Researcher: A tryptophan sits at the end of an acid-rich helix on our target, the Immunity protein 30 domain-containing protein from Bacteroidota.

The target sequence is: MNASTLNKFLKDKSKVSLLKAEIDAEVSEYKKLMEKIGSSISIYFHEDESTFLNTYGLLNLINQTINGYLKDPELNYICDCLTLAENVEFENEKIKEIVFEIADQEIWGNYKSVDELKAITKILQK

The starting 63-residue minibinder is: MTLEELRKPKIPPRGPIRFESREELEAYIAQYPPPVQEKLRRLADAIAAATGELAIPYRIELQ

Computed backbone of the complex, before any changes:
Amino acid sequence: MNASTLNKFLKDKSKVSLLKAEIDAEVSEYKKLMEKIGSSISIYFHEDESTFLNTYGLLNLINQTINGYLKDPELNYICDCLTLAENVEFENEKIKEIVFEIADQEIWGNYKSVDELKAITKILQK
Amino acid sequence: MTLEELRKPKIPPRGPIRFESREELEAYIAQYPPPVQEKLRRLADAIAAATGELAIPYRIELQ
Repeated sequence: MNASTLNKFLKDKSKVSLLKAEIDAEVSEYKKLMEKIGSSISIYFHEDESTFLNTYGLLNLINQTINGYLKDPELNYICDCLTLAENVEFENEKIKEIVFEIADQEIWGNYKSVDELKAITKILQK
Repeated sequence: MTLEELRKPKIPPRGPIRFESREELEAYIAQYPPPVQEKLRRLADAIAAATGELAIPYRIELQ
């Protein structure tokens, strides 16, 4: 995933199809590796520019997942890229903790439900 | 539902990479870049809270 492609989506949720097309192969590999306990998880994040993740950008990620345009493995992979990056800044600790919480959910064998994702959006909008 | 309730694991993980002490776990984690160390500590702390075991579920490779 290129940071420039992610950043375009974070500013404009209508770019979701371009983001999905770019990450399709990486997410397919990620999902397959996550099914095997003790594997090595490969993260392909090309930081061609810096990323600033604010409330608006995080809501774009979560809402497009609630609406079915992003699939659960795609959201998880993007959140893993963000937490493992060198050139990502989070607006505040609350946003950082939410991204980590989403990224960590794959080890539990369950993705966040639509209701849990909606609860997160309410927390972000307070 | 609160942020704290969202952090609680639904199904506790079982880690294939086990350690006999906290010192051994920290030495393993210290080999990784700082962002990866934070991720691995979060996973290890979650497994310890759920199972009492010092473990990590997988390795991370930045490509």

How do they meet?

Modeller: Every structure and binding effect here is computed, and only experiments could confirm them. That tryptophan, target Trp108, lies against binder Pro9 and Pro13. The binder's third helix faces target Asp80, Leu84 and Asp104, its strand pairs with target Ser39 to Ile43, and its first helix reaches target Glu116 and Ile120.

Researcher: The first round is Ile11→Gly/Ile56→Leu, both in binder loops. Ile11 grazes target Trp108 and Asn110, while Ile56 has no lasting contact. Should this pair be avoided?

Modeller: No, it boosts predicted binding and becomes the parent, the design that further replacements build on. Gly11 still grazes Trp108, and Leu56 stays off the target. Binder Met1 gains target Ala119, and binder Arg14 hydrogen-bonds to the backbone of target Met34, although binder Pro57 loses its backbone bond to target Gly38. Glycine may let the loop resettle, but neither replacement can take sole credit.

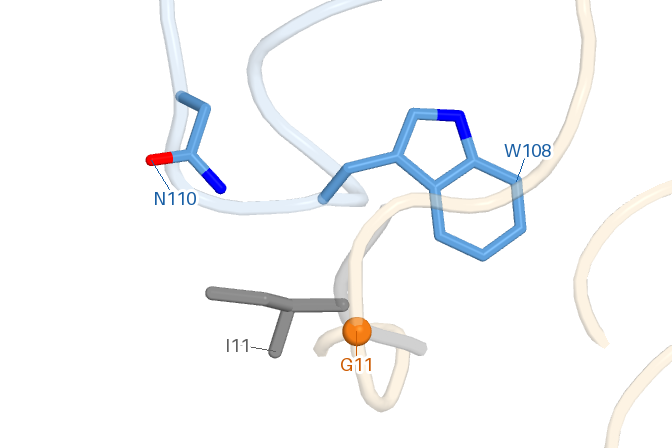
Ile11→Gly near target Trp108 and Asn110, with the old side chain gray, the new residue orange and target residues blue. Throughout, dashed lines are the polar contacts of just the one model drawn; only those that persist from model to model count as bonds in the text.

Researcher: Binder loop residue Pro57 rests on target Ile107, and its neighbour Tyr58 on target Met34 and Ile41. How does Pro57→His/Tyr58→Phe alter recognition?

Modeller: Predicted recognition worsens sharply, and no reliable bound arrangement emerges. Losing proline's rigidity or tyrosine's hydroxyl could be responsible. The parent stays.

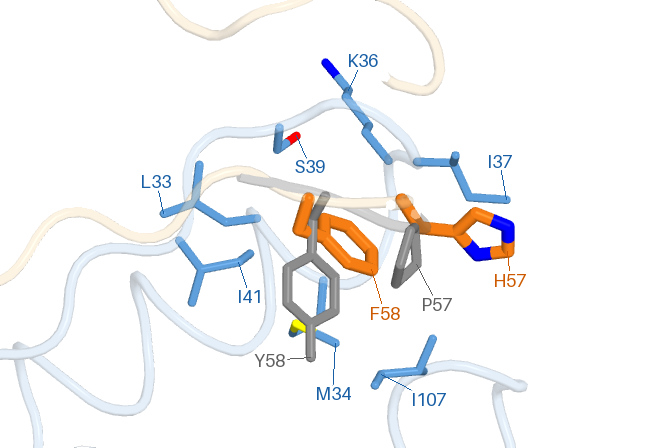
Pro57→His/Tyr58→Phe with target Met34, Ile41 and Ile107.

Researcher: Lys39, in the binder's third helix, forms salt bridges with target Asp80 and Asp104 and leans on Leu84. Up, down or flat: how does Lys39→Glu affect binding?

Modeller: Far down in the prediction, so it is dropped. The binder cannot be placed with confidence, probably because a negative charge now faces the aspartates that lysine attracted.

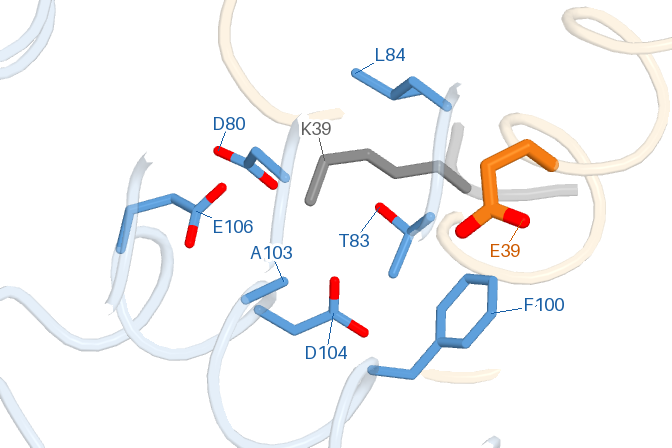
Lys39→Glu laid onto the parent's pose, near target Asp80, Leu84 and Asp104.

Researcher: Leu62, on the binder's strand, sits against target Ile43 and Leu84. Could Leu62→Ile cost some grip?

Modeller: Yes, the modelled grip loosens, and leucine stays. Ile62 touches the same residues, and binder Met1 even gains target Glu116, so the contacts don't explain the loss.

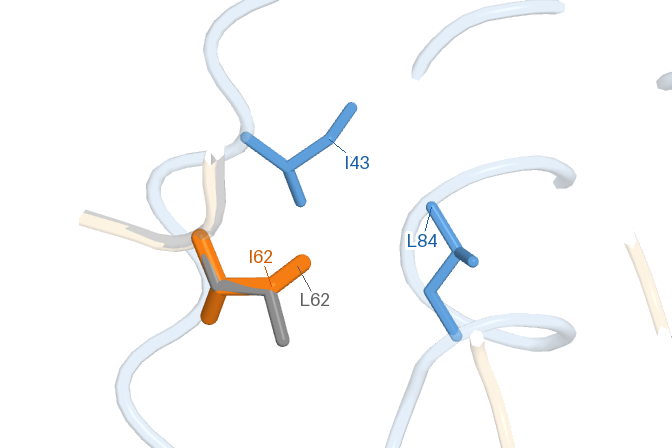
Leu62→Ile beside target Ile43 and Leu84.

Researcher: Leu3, in the binder's first helix, touches target Ile98 and Ile123, and binder Pro57 touches target Ile107. I'd welcome your opinion on whether Leu3→Tyr/Pro57→Arg pushes affinity up or down.

Modeller: Predicted affinity falls steeply, leaving no dependable pose, and the parent stands. Both variants lacking Pro57 fare badly, which suggests its ring shapes the approach to the strand, but each carries another replacement.

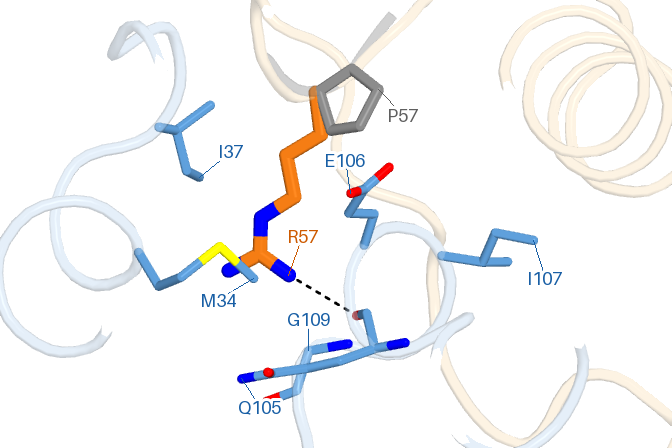
Pro57→Arg with target Met34, Glu106 and Ile107.

Researcher: Arg42, in the binder's third helix, lies on target Phe100 and pairs with Glu101 and Asp104. Should Arg42→Tyr be avoided?

Modeller: Yes, computed binding drops heavily, so arginine stays. The complex becomes uncertain. Tyrosine could plausibly lie against phenylalanine, but it cannot supply the positive charge those acids seem to favor.

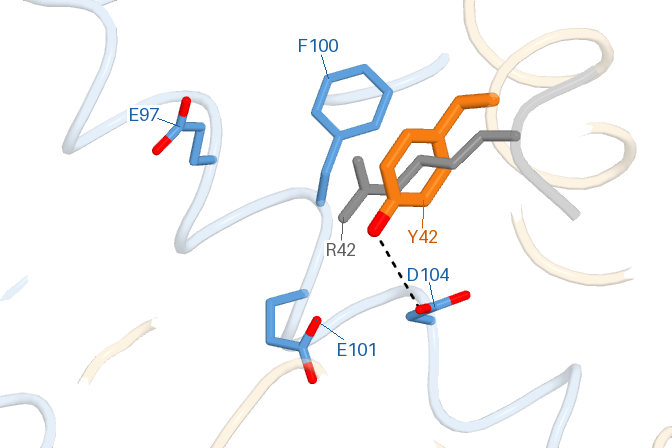
Arg42→Tyr among target Glu97, Phe100, Glu101 and Asp104.

Researcher: Thr2, just before the binder's first helix, only brushes target Ile123. What does Thr2→Tyr do to recognition?

Modeller: Recognition is predicted to become much worse, with no trustworthy placement, so the parent is kept. Such a faint contact doesn't explain that. Threonine often caps the start of a helix, and losing that role is one possibility.

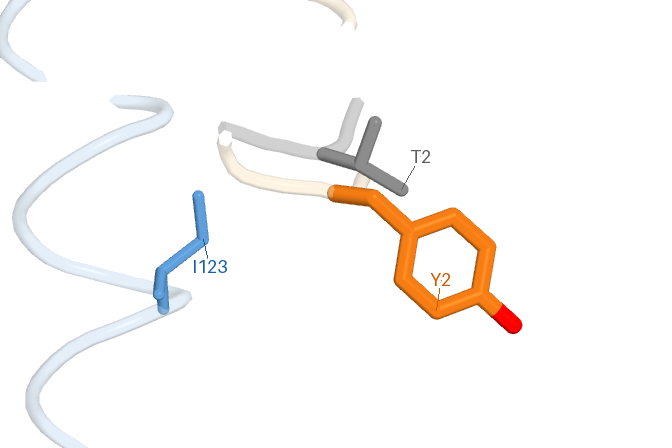
Thr2→Tyr near target Ile123.

Researcher: Leu43, in the binder's third helix, presses against target Asp104 and Ile107. Is binding up, down or flat with Leu43→Gln?

Modeller: Up, as modelled, and this is the new parent. Gln43 hydrogen-bonds to Asp104 while still touching Ile107. Binder Pro16 gains target Gly38 and binder Lys39 gains target Phe100, though binder Arg42 loses its bridge to Asp104 and binder Arg59 its bond to Gly38. Glutamine probably suits this boundary between charged and oily surface, offering an amide to the acid and methylenes to the isoleucine.

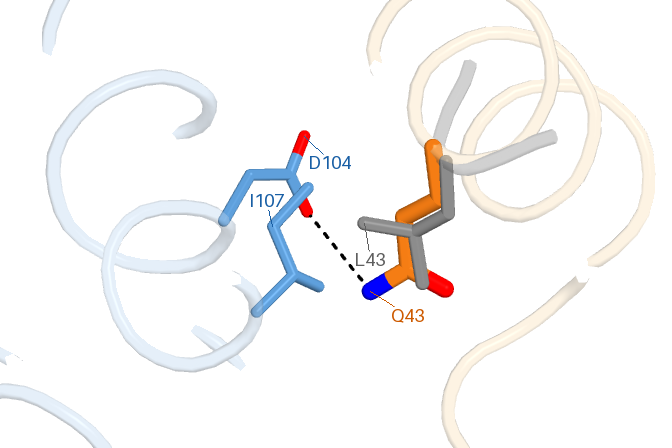
Leu43→Gln beside target Asp104 and Ile107.

Researcher: Leu6, in the binder's first helix, touches target Glu116 and Ile120, and its backbone hydrogen-bonds to target Lys112. Could Leu6→Met cost the binder some of its grip?

Modeller: No, the expected grip stays about as before, and the parent is retained. Met6 keeps Lys112 and Ile120 but trades Glu116 for target Ala119. Gains and losses elsewhere may cancel, and either hydrophobic side chain seems to fit.

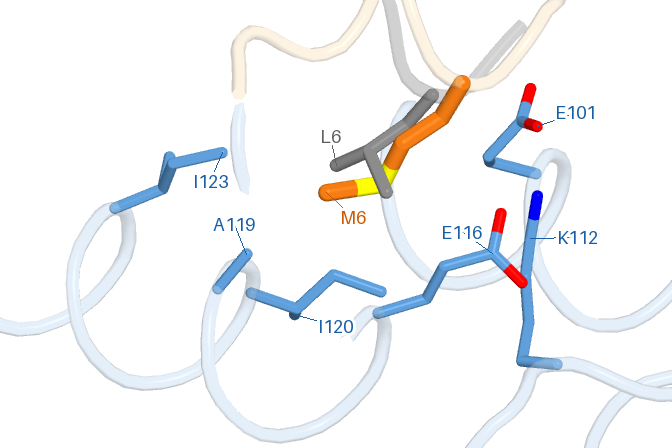
Leu6→Met with target Lys112, Glu116, Ala119 and Ile120.

Researcher: At the binder's N-terminus, Met1 rests on target Ala119, and Leu3 now skims target Glu97, Ile98 and Ile123. In your view, which way does Met1→Phe/Leu3→Arg push affinity?

Modeller: Down by a wide predicted margin, so neither is kept. The binder shifts, neither new residue holds a contact, and binder Leu6 loses target Lys112, Glu116 and Ile120. The pair appears to unseat the first helix.

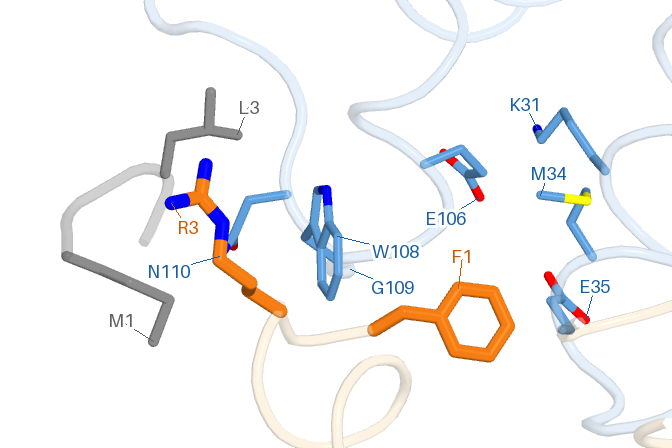
Met1→Phe/Leu3→Arg with the old binder laid onto the new pose, showing target Met34, Glu35 and Trp108.

Researcher: Ile47, in the binder's third helix, just reaches target Ile107, while Ile60 on its strand nestles against target Ile41 and Leu84. Should Ile47→Phe/Ile60→Ala be avoided?

Modeller: Yes, predicted binding drops greatly, and the parent stays. No convincing complex forms. Alanine may leave a hydrophobic gap, or phenylalanine may crowd the binder's fold; this round cannot separate them.

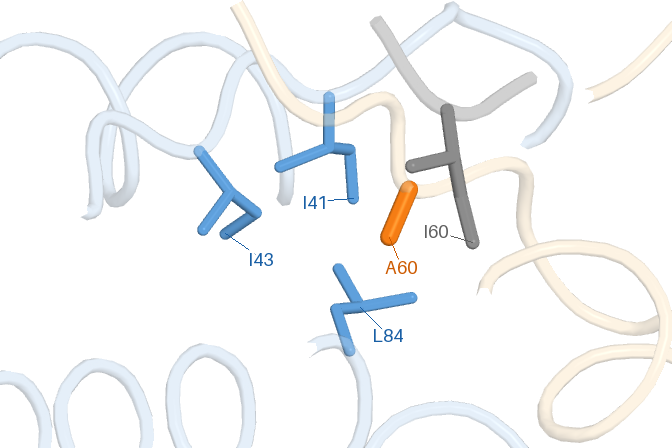
Ile60→Ala with target Ile41, Ile43 and Leu84.

Researcher: Binder Gln43 bonds to target Asp104 and touches Ile107, and Glu61 on the binder's strand pairs through its backbone with target Ile41 and Ile43. How does Gln43→Lys/Glu61→Asp alter recognition?

Modeller: Modelled recognition worsens greatly, and the pair is set aside. Yet Lys43 forms salt bridges with target Asp104 and Glu106, and Asp61 keeps the strand pairing. Binder Lys39 loses its bridge to Asp104, so the lysines may compete. Aspartate also tends to suit strands poorly, and either replacement could be responsible.

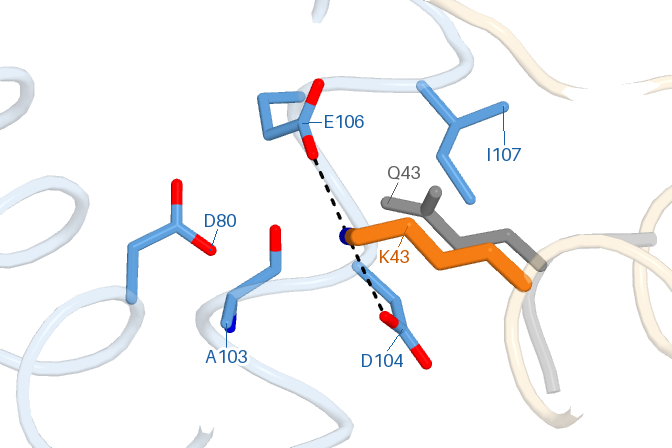
Gln43→Lys among target Ala103, Asp104, Glu106 and Ile107.

Researcher: Binder Lys39 pairs with target Asp80 and Asp104 and now lies along both Leu84 and Phe100. Up, down or flat for Lys39→Ile?

Modeller: Predicted binding goes far down, with no settled pose, so lysine remains. A hydrophobic residue fares badly here just as an acid does, suggesting that this position needs lysine's positive charge and reach.

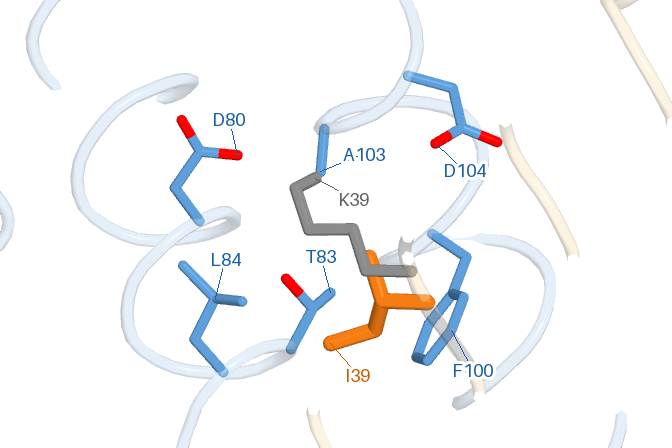
Lys39→Ile with target Asp80, Leu84, Phe100 and Asp104.

Researcher: Binder Leu3 lightly touches target Glu97, Ile98 and Ile123. Arg59, on the binder's strand, makes backbone bonds with target Ser39 and Ile41 and rests on Ser40. Could Leu3→Lys/Arg59→Pro cost some grip?

Modeller: Yes, the computed grip loosens severely, and the parent stands. Pro59 keeps Ser40 and Ile41 but loses Ser39, probably because proline has no backbone amide hydrogen to donate. The binder also moves: Lys3 finds no stable partner, and binder Met1 and Leu6 lose contacts. Both replacements may contribute.

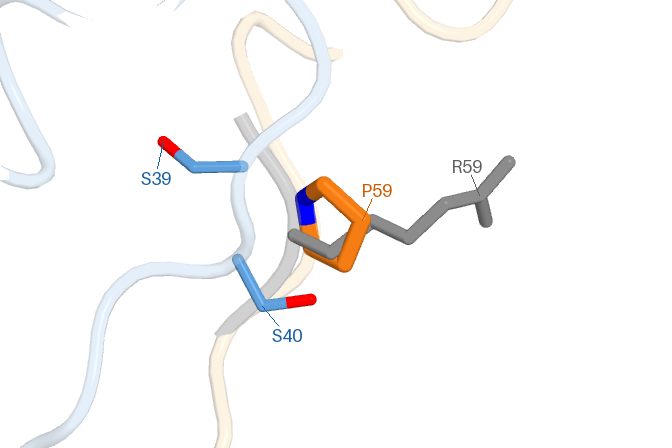
Arg59→Pro beside target Ser39 and Ser40.

Researcher: Pro33, in a binder loop, has only a glancing contact with target Glu86. Would you say Pro33→Ala pushes affinity up or down?

Modeller: Neither direction, it seems from the prediction, so the parent is unchanged. Ala33 makes the same faint contact, suggesting that the ring adds little here.

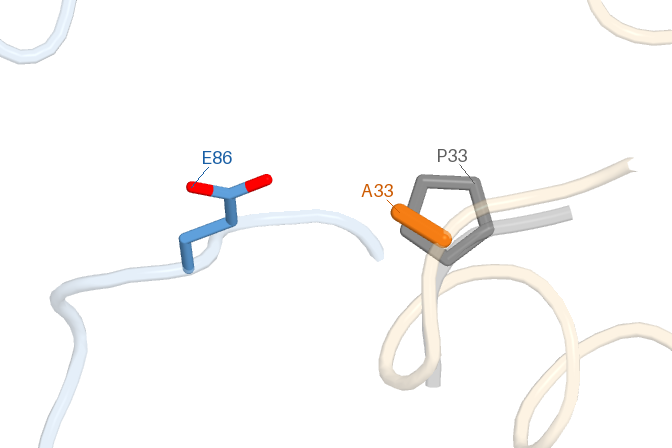
Pro33→Ala near target Glu86.

Researcher: Ala46, in the binder's third helix, scarcely reaches target Ile107 and Trp108. Should Ala46→Arg be avoided?

Modeller: No, it boosts predicted binding and is carried forward. Arg46 forms salt bridges with target Glu101 and Asp104 and lies against Ile107. Binder Lys39 gains a bridge to target Glu106 and binder Lys10 meets Trp108, though some packing elsewhere is lost. Arginine probably reaches acids that alanine cannot, while its stem covers hydrophobic surface.

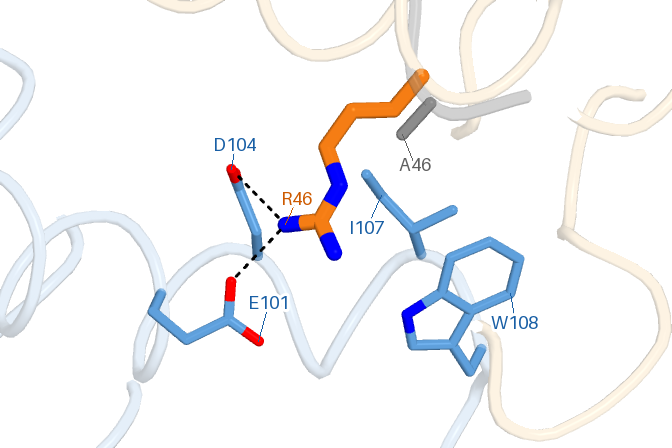
Ala46→Arg with target Glu101, Asp104, Ile107 and Trp108.

Researcher: Which design comes out best overall?

Modeller: The one carrying Ile11→Gly/Leu43→Gln/Ala46→Arg/Ile56→Leu. It is predicted to bind far better than the starting design, with a confidently modelled interface.

Its sequence is: MTLEELRKPKGPPRGPIRFESREELEAYIAQYPPPVQEKLRRQADRIAAATGELALPYRIELQ

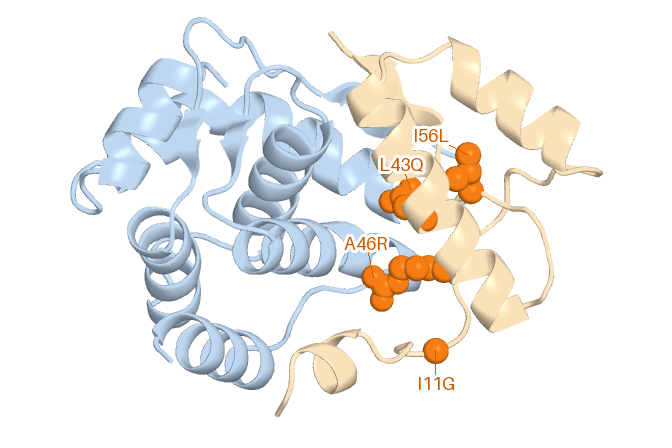
The whole final complex, with the target pale blue, the binder pale orange and the side chains that differ from the start as orange spheres.

Researcher: What does this target want from a binder?

Modeller: The predictions favor long, positive side chains at binder positions 39, 42 and 46, facing target Asp80, Glu97, Glu101, Asp104 and Glu106, with their stems against Leu84, Phe100 and Ile107. Between them, binder position 43 does best with neutral, polar glutamine.

They also favor an intact binder strand, with backbone bonds from Arg59 and Glu61 and hydrophobic packing from Ile60 and Leu62, where even isoleucine is a step down. Binder position 6 accepts leucine or methionine against target Ile120, the following loop covers target Trp108, and binder position 33 tolerates alanine.

They argue against removing the charge at binder position 39 or 42 and against tyrosine at position 2. More tentatively, because the evidence comes from paired replacements, they discourage replacing Leu3 or Pro57, shrinking Ile60, putting proline in the strand, or adding lysine at position 43, however attractive its salt bridges look.